# Reading the interface between a minibinder and a DinB family protein

A phenylalanine stands out on the target, a DinB family protein from Chloroflexota. It sits in a loop just past a short strand, near a surface rich in glutamates. The starting design, a 71-residue minibinder, pairs with that strand, covers the phenylalanine with its second helix and lays its arginine-rich first helix along the acidic surface.

Target sequence: MEGNAVDKRSLKRLFNYHYYANRQLWSSVMALSEQQFTQAQSDGSPSIRTQIVHMVANENLWVNFLWHGEVEFLQEFHLPTRASIQEEWEALEEEIHDFIDELSPAELNRQVGLTFLDMGGSPRVWEILLQIVSHAAESRTRICLYLRRLGSPPRAQNFTDFLDEQEHSTPTRHWMNL

Starting binder sequence: RRRRRFRRYLEEREDRRERREKRGGEPLVVVRLSAHYDDDDDPDDPFFRDYVLDPDDLTDEELELLFSHLS

This is the structural model for those sequences.
């Protein structure tokens, strides 16, 4: 059995944090007016809506590729409302949880043929899963800055806050009060 | 065992198909990939294959979407 730097339990914990952080962010996003949600930022950056859909689309692309061997391009017009965005994210959380549950250690270390994307060779399945988390963290940081400008700062969402909440609650699949 | 894993896979594939139908609106762009086996494959584990994303299977528009989604 091949050793690897990341095991299944660690990946599940990382994704539990990932969705905890997304839930904390989403509560502040839902407090925005529709204009605040959809307007371009004063610095010319995309709207918070566009950035949220981009996060969902990146996650959807990789999960669908890894589990089903398909590439699906989820665009803003596919998710016209906050309810539709939330629904899709909830489905993805469930899907990623089930996907990781079904992986063996050998499957985590299997390389995937993506050489034309210049990703340093053929990334392993667990590296692609980490890319989902990393990409989302970068996006959340940008969105948090804009939320603060709008007077709707996000709730605490760092990893130590997550660990503290793990002591006091059971994770849930329905992340918006879910 | 293998039957349980396969049933779970089919359930999630059906759930995804249903989500696509519920979205409505313009069709999604879906590109199916070929499954490949290499020398390191476990012949008794059919769950994962080496998937290869061949850029020749994508149009220029689909390639632009792909790079946009990854950034």
């Amino acid at each position: 059995m091949e050793g690897n730097a990341v095991d299944k339990r660690s990946l599940k914990r990382l994704f539990n944090y990932h969705y905890y952080a997304n839930r904390q962010l989403w509560s502040s996003v839902m407090a925005l007016s529709e204009q605040q949600f959809t307007q371009a930022q004063s610095d010319g950056s995309p709207s918070i809506r566009t950035q949220i859909v981009h996060m969902v689309a990146n996650e959807n692309l990789w999960v669908n590729f890894l589990w089903h061997g398909e590439v699906e391009f989820l665009q803003e017009f596919h998710l016209p409302t906050r309810a539709s965005i939330q629904e899709e994210w909830e489905a993805l959380e469930e899907e990623i949880h089930d996907f990781i549950d079904e992986l063996s250690p050998a499957e985590l270390n299997r390389q995937v043929g993506l050489t034309f994307l210049d990703m340093g060779g053929s990334p392993r399945v667990w590296e692609i899963l980490l890319q989902i988390v990393s990409h989302a963290a970068e996006s959340r940081t940008r969105i948090c800055l804009y939320l603060r400008r709008l007077g709707s700062p996000p709730r605490a969402q760092n990893f130590t806050d997550f660990l503290d909440e793990q002591e006091h609650s059971t994770p849930t699949r329905h992340w918006m009060n879910l | 065992r293998r039957r349980r894993r396969f049933r779970r896979y089919l359930e999630e594939r059906e759930d995804r198909r249903e989500r696509r139908e519920k979205r409505g609106g313009e069709p999604l762009v879906v590109v199916r990939l070929s499954a490949h086996y290499d020398d390191d494959d476990d012949p008794d584990d059919p769950f994962f294959r080496d998937y290869v994303l061949d850029p020749d299977d994508l149009t220029d528009e689909e390639l632009e979407l792909l790079f946009s989604h990854l950034s």

Every structure here is computed, and every outcome comes from comparing modelled interfaces rather than from measurement.

## 1. Arg5→Ala

In the binder's first helix, Arg5 forms salt bridges with target Glu102 and Glu107 and hydrogen-bonds to the Glu102 backbone. What does Arg5→Ala do?

Predicted binding is essentially unchanged, and the starting design remains the current lead. Alanine still touches Glu102 but makes none of those polar bonds, suggesting that they contribute little here.

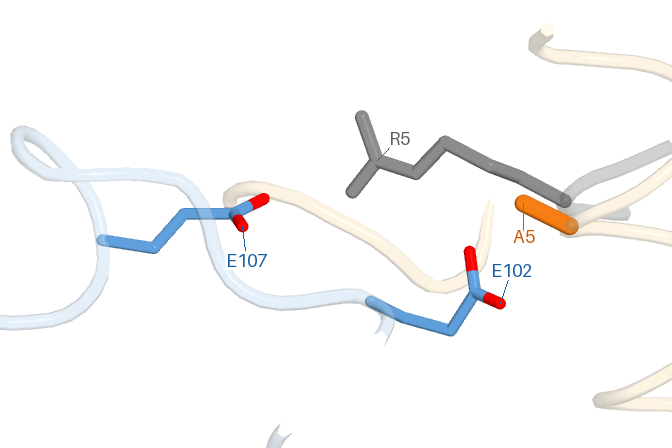
Arg5→Ala near target Glu102 and Glu107, with the old side chain gray, the new one orange and target residues blue. In every panel, a dashed line is a polar contact in that particular model; the description keeps to bonds found in a majority of the models.

## 2. Arg20→Tyr and Pro55→Leu

Binder Arg20, in the first helix, pairs with target Glu70 and Glu72, while binder loop residue Pro55 rests on target Phe116. How does a mutant with Arg20→Tyr and Pro55→Leu fare?

It is a better predicted binder and becomes the current lead. Tyr20 lies against target Leu74, His78 and Glu88, hydrogen-bonding to the last, and Leu55 keeps the Phe116 contact. A ring with a polar tip plausibly suits the mixed surface around Glu88, though either mutation could supply the gain.

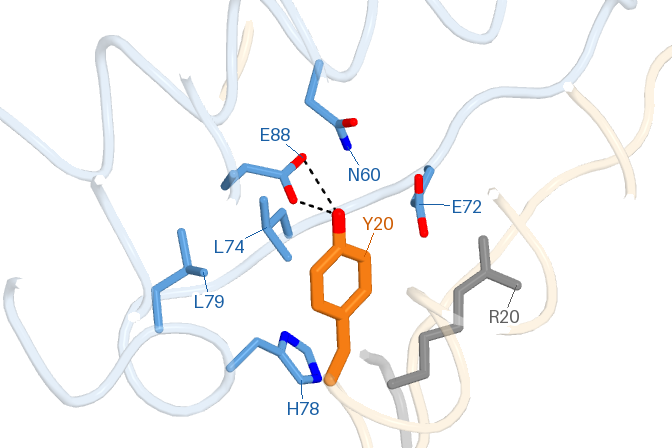
Arg20→Tyr near target Glu72, Leu74, His78 and Glu88, with the old binder laid onto the new pose.

## 3. Leu28→Val

Leu28, in the loop after the binder's first helix, touches target Glu72, Leu74 and His78. What follows from Leu28→Val?

Predicted affinity is lower, so leucine stays. The pose shifts, and valine instead meets target Val71, adding a hydrogen bond between their backbones. The shorter side chain probably cannot fill the space that leucine occupies.

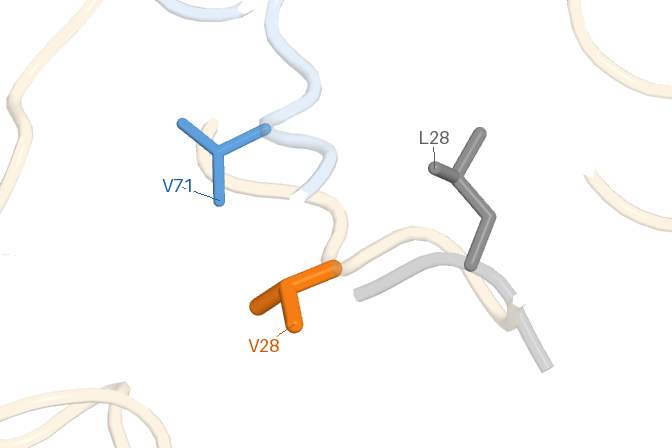
Leu28→Val near target Val71, with the old binder laid onto the new pose.

## 4. Leu66→Pro

In the binder's second helix, Leu66 leans on target Phe73. What is the effect of Leu66→Pro?

Predicted binding is far weaker, and the mutation is dropped. The mutant cannot be placed reliably on the target. Proline lacks the amide hydrogen that helical bonding needs, so it likely distorts the helix covering Phe73.

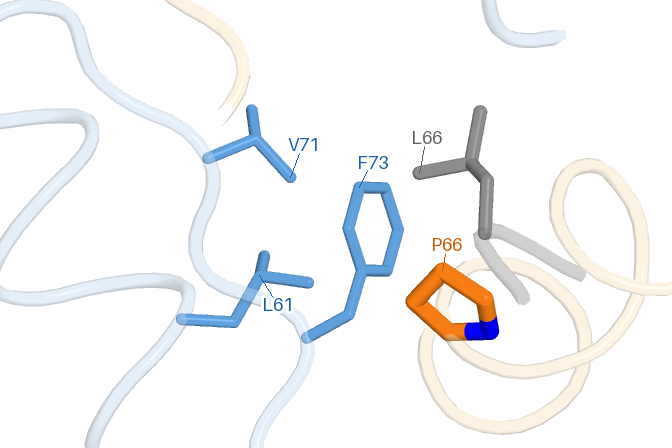
Leu66→Pro near target Leu61, Val71 and Phe73.

## 5. Arg13→Gly and Leu28→Met

In the current lead, first-helix Arg13 hydrogen-bonds to target Asn60 and Asn64 and forms salt bridges with Glu72 and Glu95. Binder Leu28 contacts target Glu72, Leu74 and His78. What happens with Arg13→Gly and Leu28→Met together?

The pair is predicted to weaken binding greatly and is not kept. No dependable complex emerges. Glycine removes a polar network and may loosen the helix, but its effect cannot be separated from methionine's.

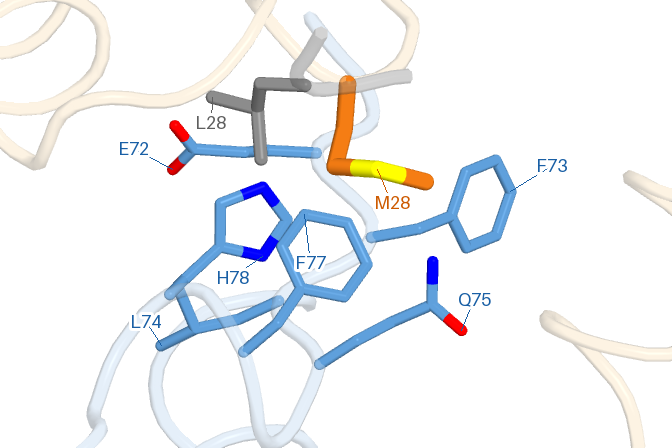
Leu28→Met near target Glu72, Leu74 and His78.

## 6. Arg2→Tyr

At the start of the binder's first helix, Arg2 hydrogen-bonds to the backbone of target Glu102 and pairs with Glu107. How does Arg2→Tyr compare?

This mutant is a much poorer predicted binder, so arginine remains. Its position on the target is uncertain. Tyrosine cannot form a salt bridge, and this end of the helix may need a positive charge to hold it near the glutamates.

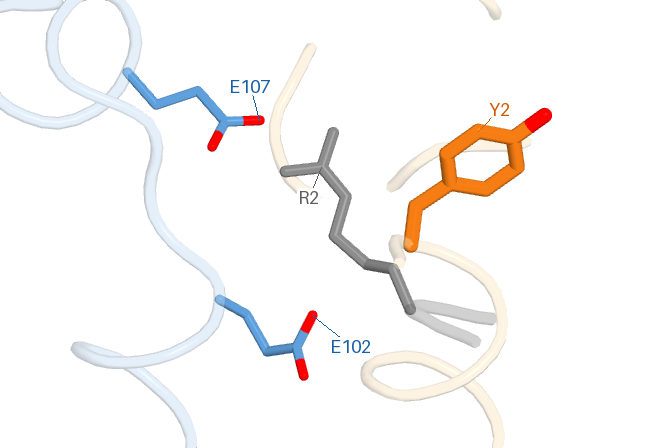
Arg2→Tyr near target Glu102 and Glu107.

## 7. Leu28→Arg

Binder loop residue Leu28 has an acidic neighbour, target Glu72, alongside Leu74 and His78. What does Leu28→Arg bring?

Predicted binding is sharply reduced, and the current lead stands. There is no trustworthy pose to inspect, but the spot seems to need a compact nonpolar group more than a partner for Glu72.

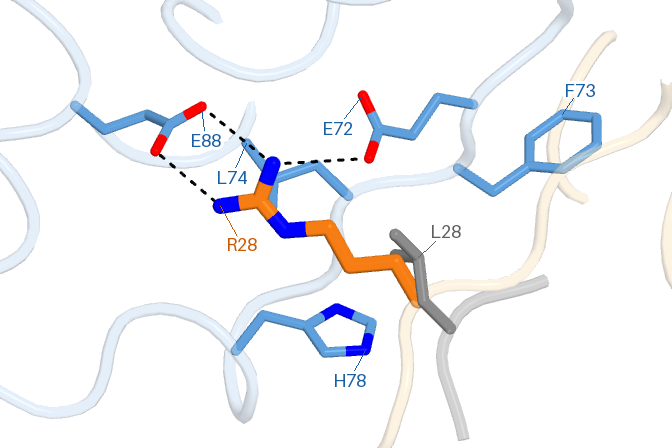
Leu28→Arg near target Glu72, Leu74, His78 and Glu88.

## 8. Tyr20→Lys and Leu65→Lys

Binder Tyr20 meets target Leu74, His78 and Glu88, while Leu65, in the binder's second helix, touches target Phe73 and Gln75. What comes of Tyr20→Lys with Leu65→Lys?

Predicted affinity is far lower, and neither mutation is retained. The modelled binder finds no clear placement. Although lysine complements the target's acidity, it probably replaces the close nonpolar fit poorly at one or both positions.

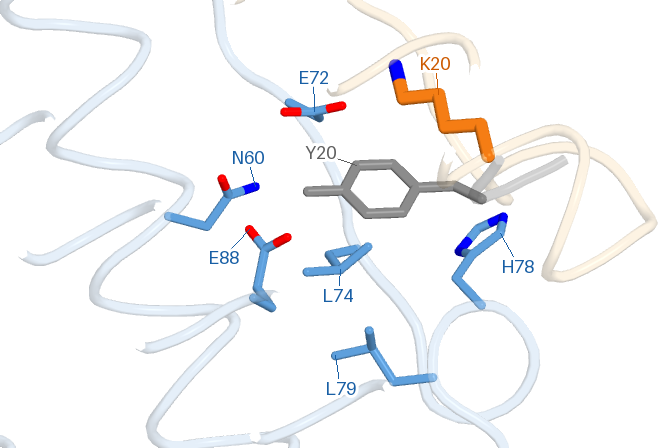
Tyr20→Lys near target Leu74, His78 and Glu88, with the mutant laid onto the earlier design's pose.

## 9. Tyr9→Phe and Asp50→Thr

Tyr9, in the binder's first helix, hydrogen-bonds to target Asn64 and lies against Trp67, His68 and Glu95. Binder loop residue Asp50 pairs with target Arg110. What do Tyr9→Phe and Asp50→Thr do?

Predicted binding is improved, making this mutant the current lead. Phe9 keeps the ring contacts without the hydrogen bond. Thr50 only grazes target Arg110, Gln111 and Val112, while binder Asp41 gains a salt bridge to Arg110. That may compensate for losing Asp50, but the contacts do not clearly explain the gain or assign it to either mutation.

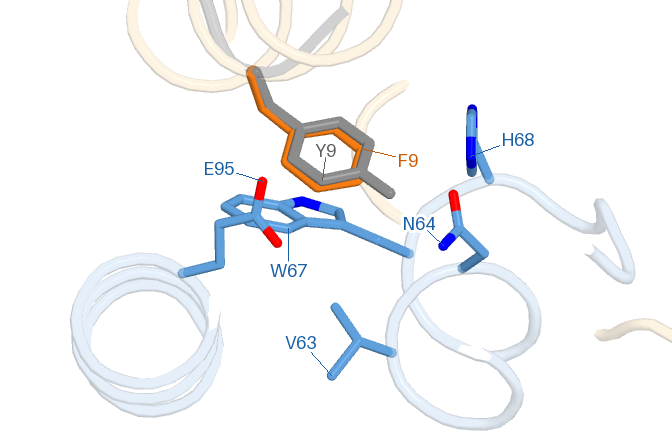
Tyr9→Phe near target Asn64, Trp67, His68 and Glu95.

## 10. Val52→Asn and His69→Tyr

Binder loop residue Val52 touches target Gly113. His69, in the binder's second helix, nestles against target Ala57, Leu61 and Phe73, with hydrogen bonds to the Leu74 backbone and, through its own backbone, to Asn58. How do Val52→Asn and His69→Tyr fare?

They are predicted to weaken binding severely and are discarded. Asn52 adds a hydrogen bond to the Gly113 backbone. Tyr69 loses Leu61 and Asn58, its backbone bonding instead to target His54 and His135, and binder Asp54 and Leu55 lose target Thr115. The larger ring may fit poorly, or asparagine may disturb the loop.

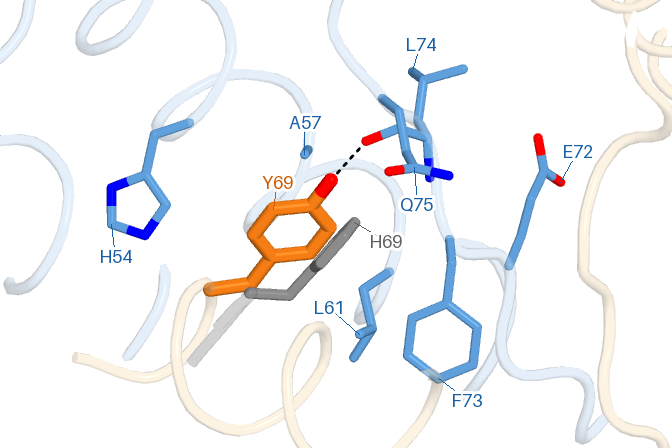
His69→Tyr near target His54, Ala57, Leu61, Phe73 and Leu74.

## 11. Arg17→Asn and Arg32→Tyr

Arg17, in the binder's first helix, hydrogen-bonds to target Asn64 and forms salt bridges with Glu70 and Glu72. Arg32, on the binder's strand, also pairs with Glu70. What results from Arg17→Asn and Arg32→Tyr?

Predicted binding is much weaker, so both arginines stay. Asn17 makes no lasting target contact, Tyr32 touches Glu70 without a salt bridge, and binder Phe6 and Phe9 lose target Trp67. Lost charge pairing along the target's acidic strand is a likely cause, though each mutation's share is unknown.

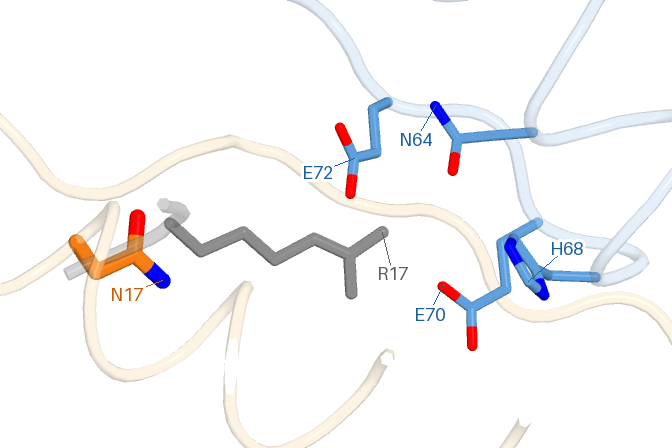
Arg17→Asn near target Asn64, Glu70 and Glu72.

## 12. Leu28→Val in a new background

With Phe9 and Thr50 in the binder, its Leu28 contacts target Glu72 and Leu74. What does Leu28→Val do now?

The result is a far poorer predicted binder, and leucine is kept. Valine touches target Glu72 and His78 but misses Leu74, while binder Arg2 loses its bonds to target Glu102 and Glu107. Both valine mutants lack the Leu74 contact, suggesting that leucine's reach matters.

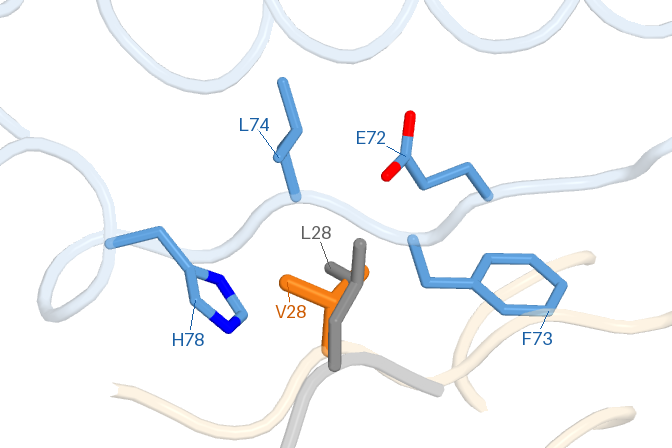
Leu28→Val near target Glu72, Phe73, Leu74 and His78.

## 13. Gly24→Ala

Gly24, at the end of the binder's first helix, shares a backbone hydrogen bond with target Phe77. What is the effect of Gly24→Ala?

Predicted binding is stronger, and this mutant takes over as the current lead. In place of that bond, alanine rests against target Phe77 and His78. Its methyl group probably fills a small gap and may also steady the helix.

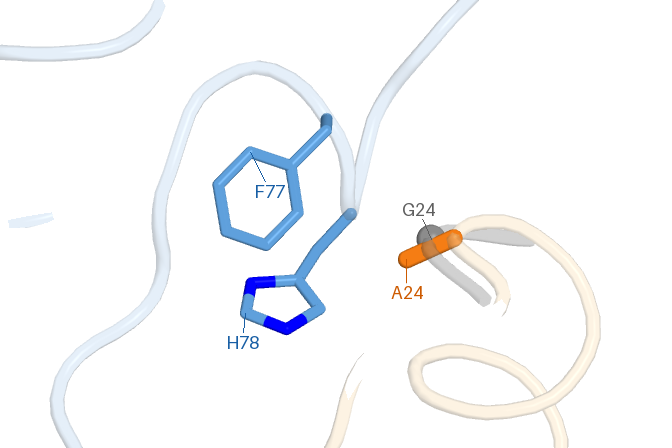
Gly24→Ala near target Phe77 and His78.

## 14. Tyr20→Leu and Leu28→Glu

Binder Tyr20 and Leu28 both touch target Leu74 and His78, with the tyrosine also bonding to Glu88 and the leucine contacting Glu72. What happens with Tyr20→Leu and Leu28→Glu?

Predicted binding is greatly reduced, leaving the current lead in place. Leu20 merely brushes target Leu74, His78, Leu79 and Glu88, and Glu28 hardly reaches His78. The loss probably reflects a poorly covered patch, perhaps with repulsion between Glu28 and target Glu72, though neither mutation is tested alone.

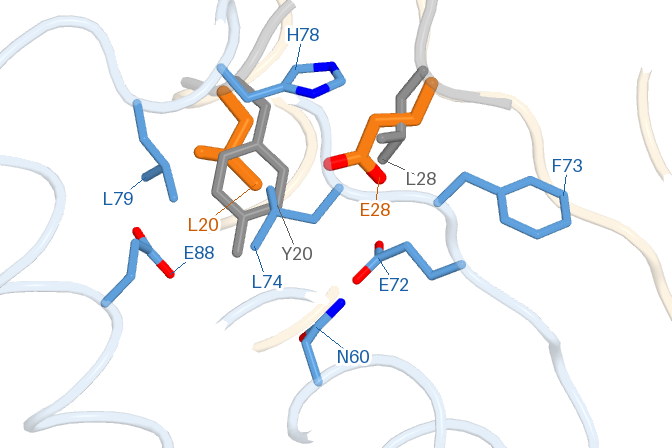
Tyr20→Leu and Leu28→Glu near target Glu72, Leu74, His78 and Glu88.

## 15. Tyr51→Phe and Leu70→Ile

Binder loop residue Tyr51 lies against target Phe65, His68 and Gly69 and shares a backbone hydrogen bond with Gly113. Leu70, in the binder's second helix, touches target Trp62 and Phe116. How does a mutant with Tyr51→Phe and Leu70→Ile compare?

Predicted affinity is about the same, and the mutations are not adopted. Both new residues keep these contacts, and Ile70 adds target Leu61. The tyrosine's hydroxyl and the leucine's exact branching appear to matter little.

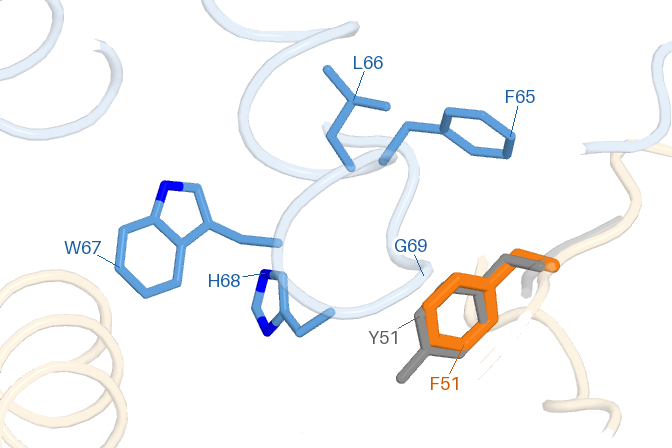
Tyr51→Phe near target Phe65, His68 and Gly69.

## The resulting design

The best design overall is mutant 13, which carries Tyr9→Phe, Arg20→Tyr, Gly24→Ala, Asp50→Thr and Pro55→Leu. Its predicted binding is far stronger than the starting design's, and its interface is modelled with confidence.

Final binder sequence: RRRRRFRRFLEEREDRRERYEKRAGEPLVVVRLSAHYDDDDDPDDPFFRTYVLDLDDLTDEELELLFSHLS

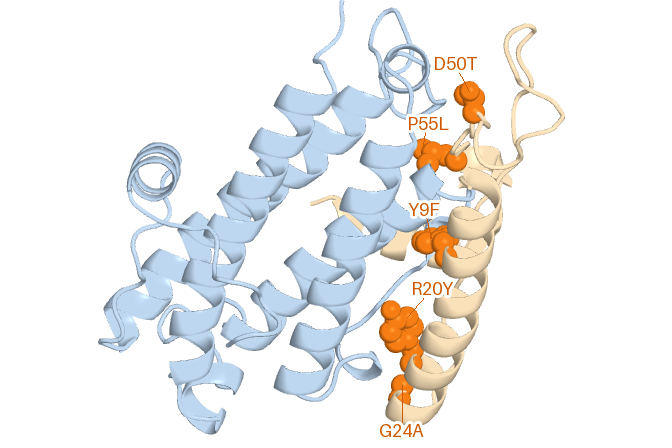
The whole final complex, with the target pale blue, the binder pale orange and side chains that differ from the start as orange spheres.

## What this target wants from a binder

The predictions favor close coverage of target Leu74, Phe77 and His78, using tyrosine at binder position 20, alanine at 24 and leucine at 28. Single mutations support the last two choices, whereas the case for tyrosine rests on paired changes.

For the acidic surface, they favor binder arginine at position 2 and probably at 13, 17 and 32, while Arg5 appears dispensable in the starting design. Aromatic rings at binder positions 9 and 51 cover the region around target His68 and seem not to need hydroxyls. Backbone hydrogen bonds from binder Val29, Val31 and Leu33 align the chains along the target's strand.

Around target Phe73, the predictions favor an intact second helix with binder Leu66 and probably Leu65 and His69, followed by leucine or isoleucine at 70. They argue against proline at 66 and against shortening or charging Leu28. Less directly, they also disfavor trading nonpolar contacts for lysine and removing the arginines that face target Glu70 and Glu72.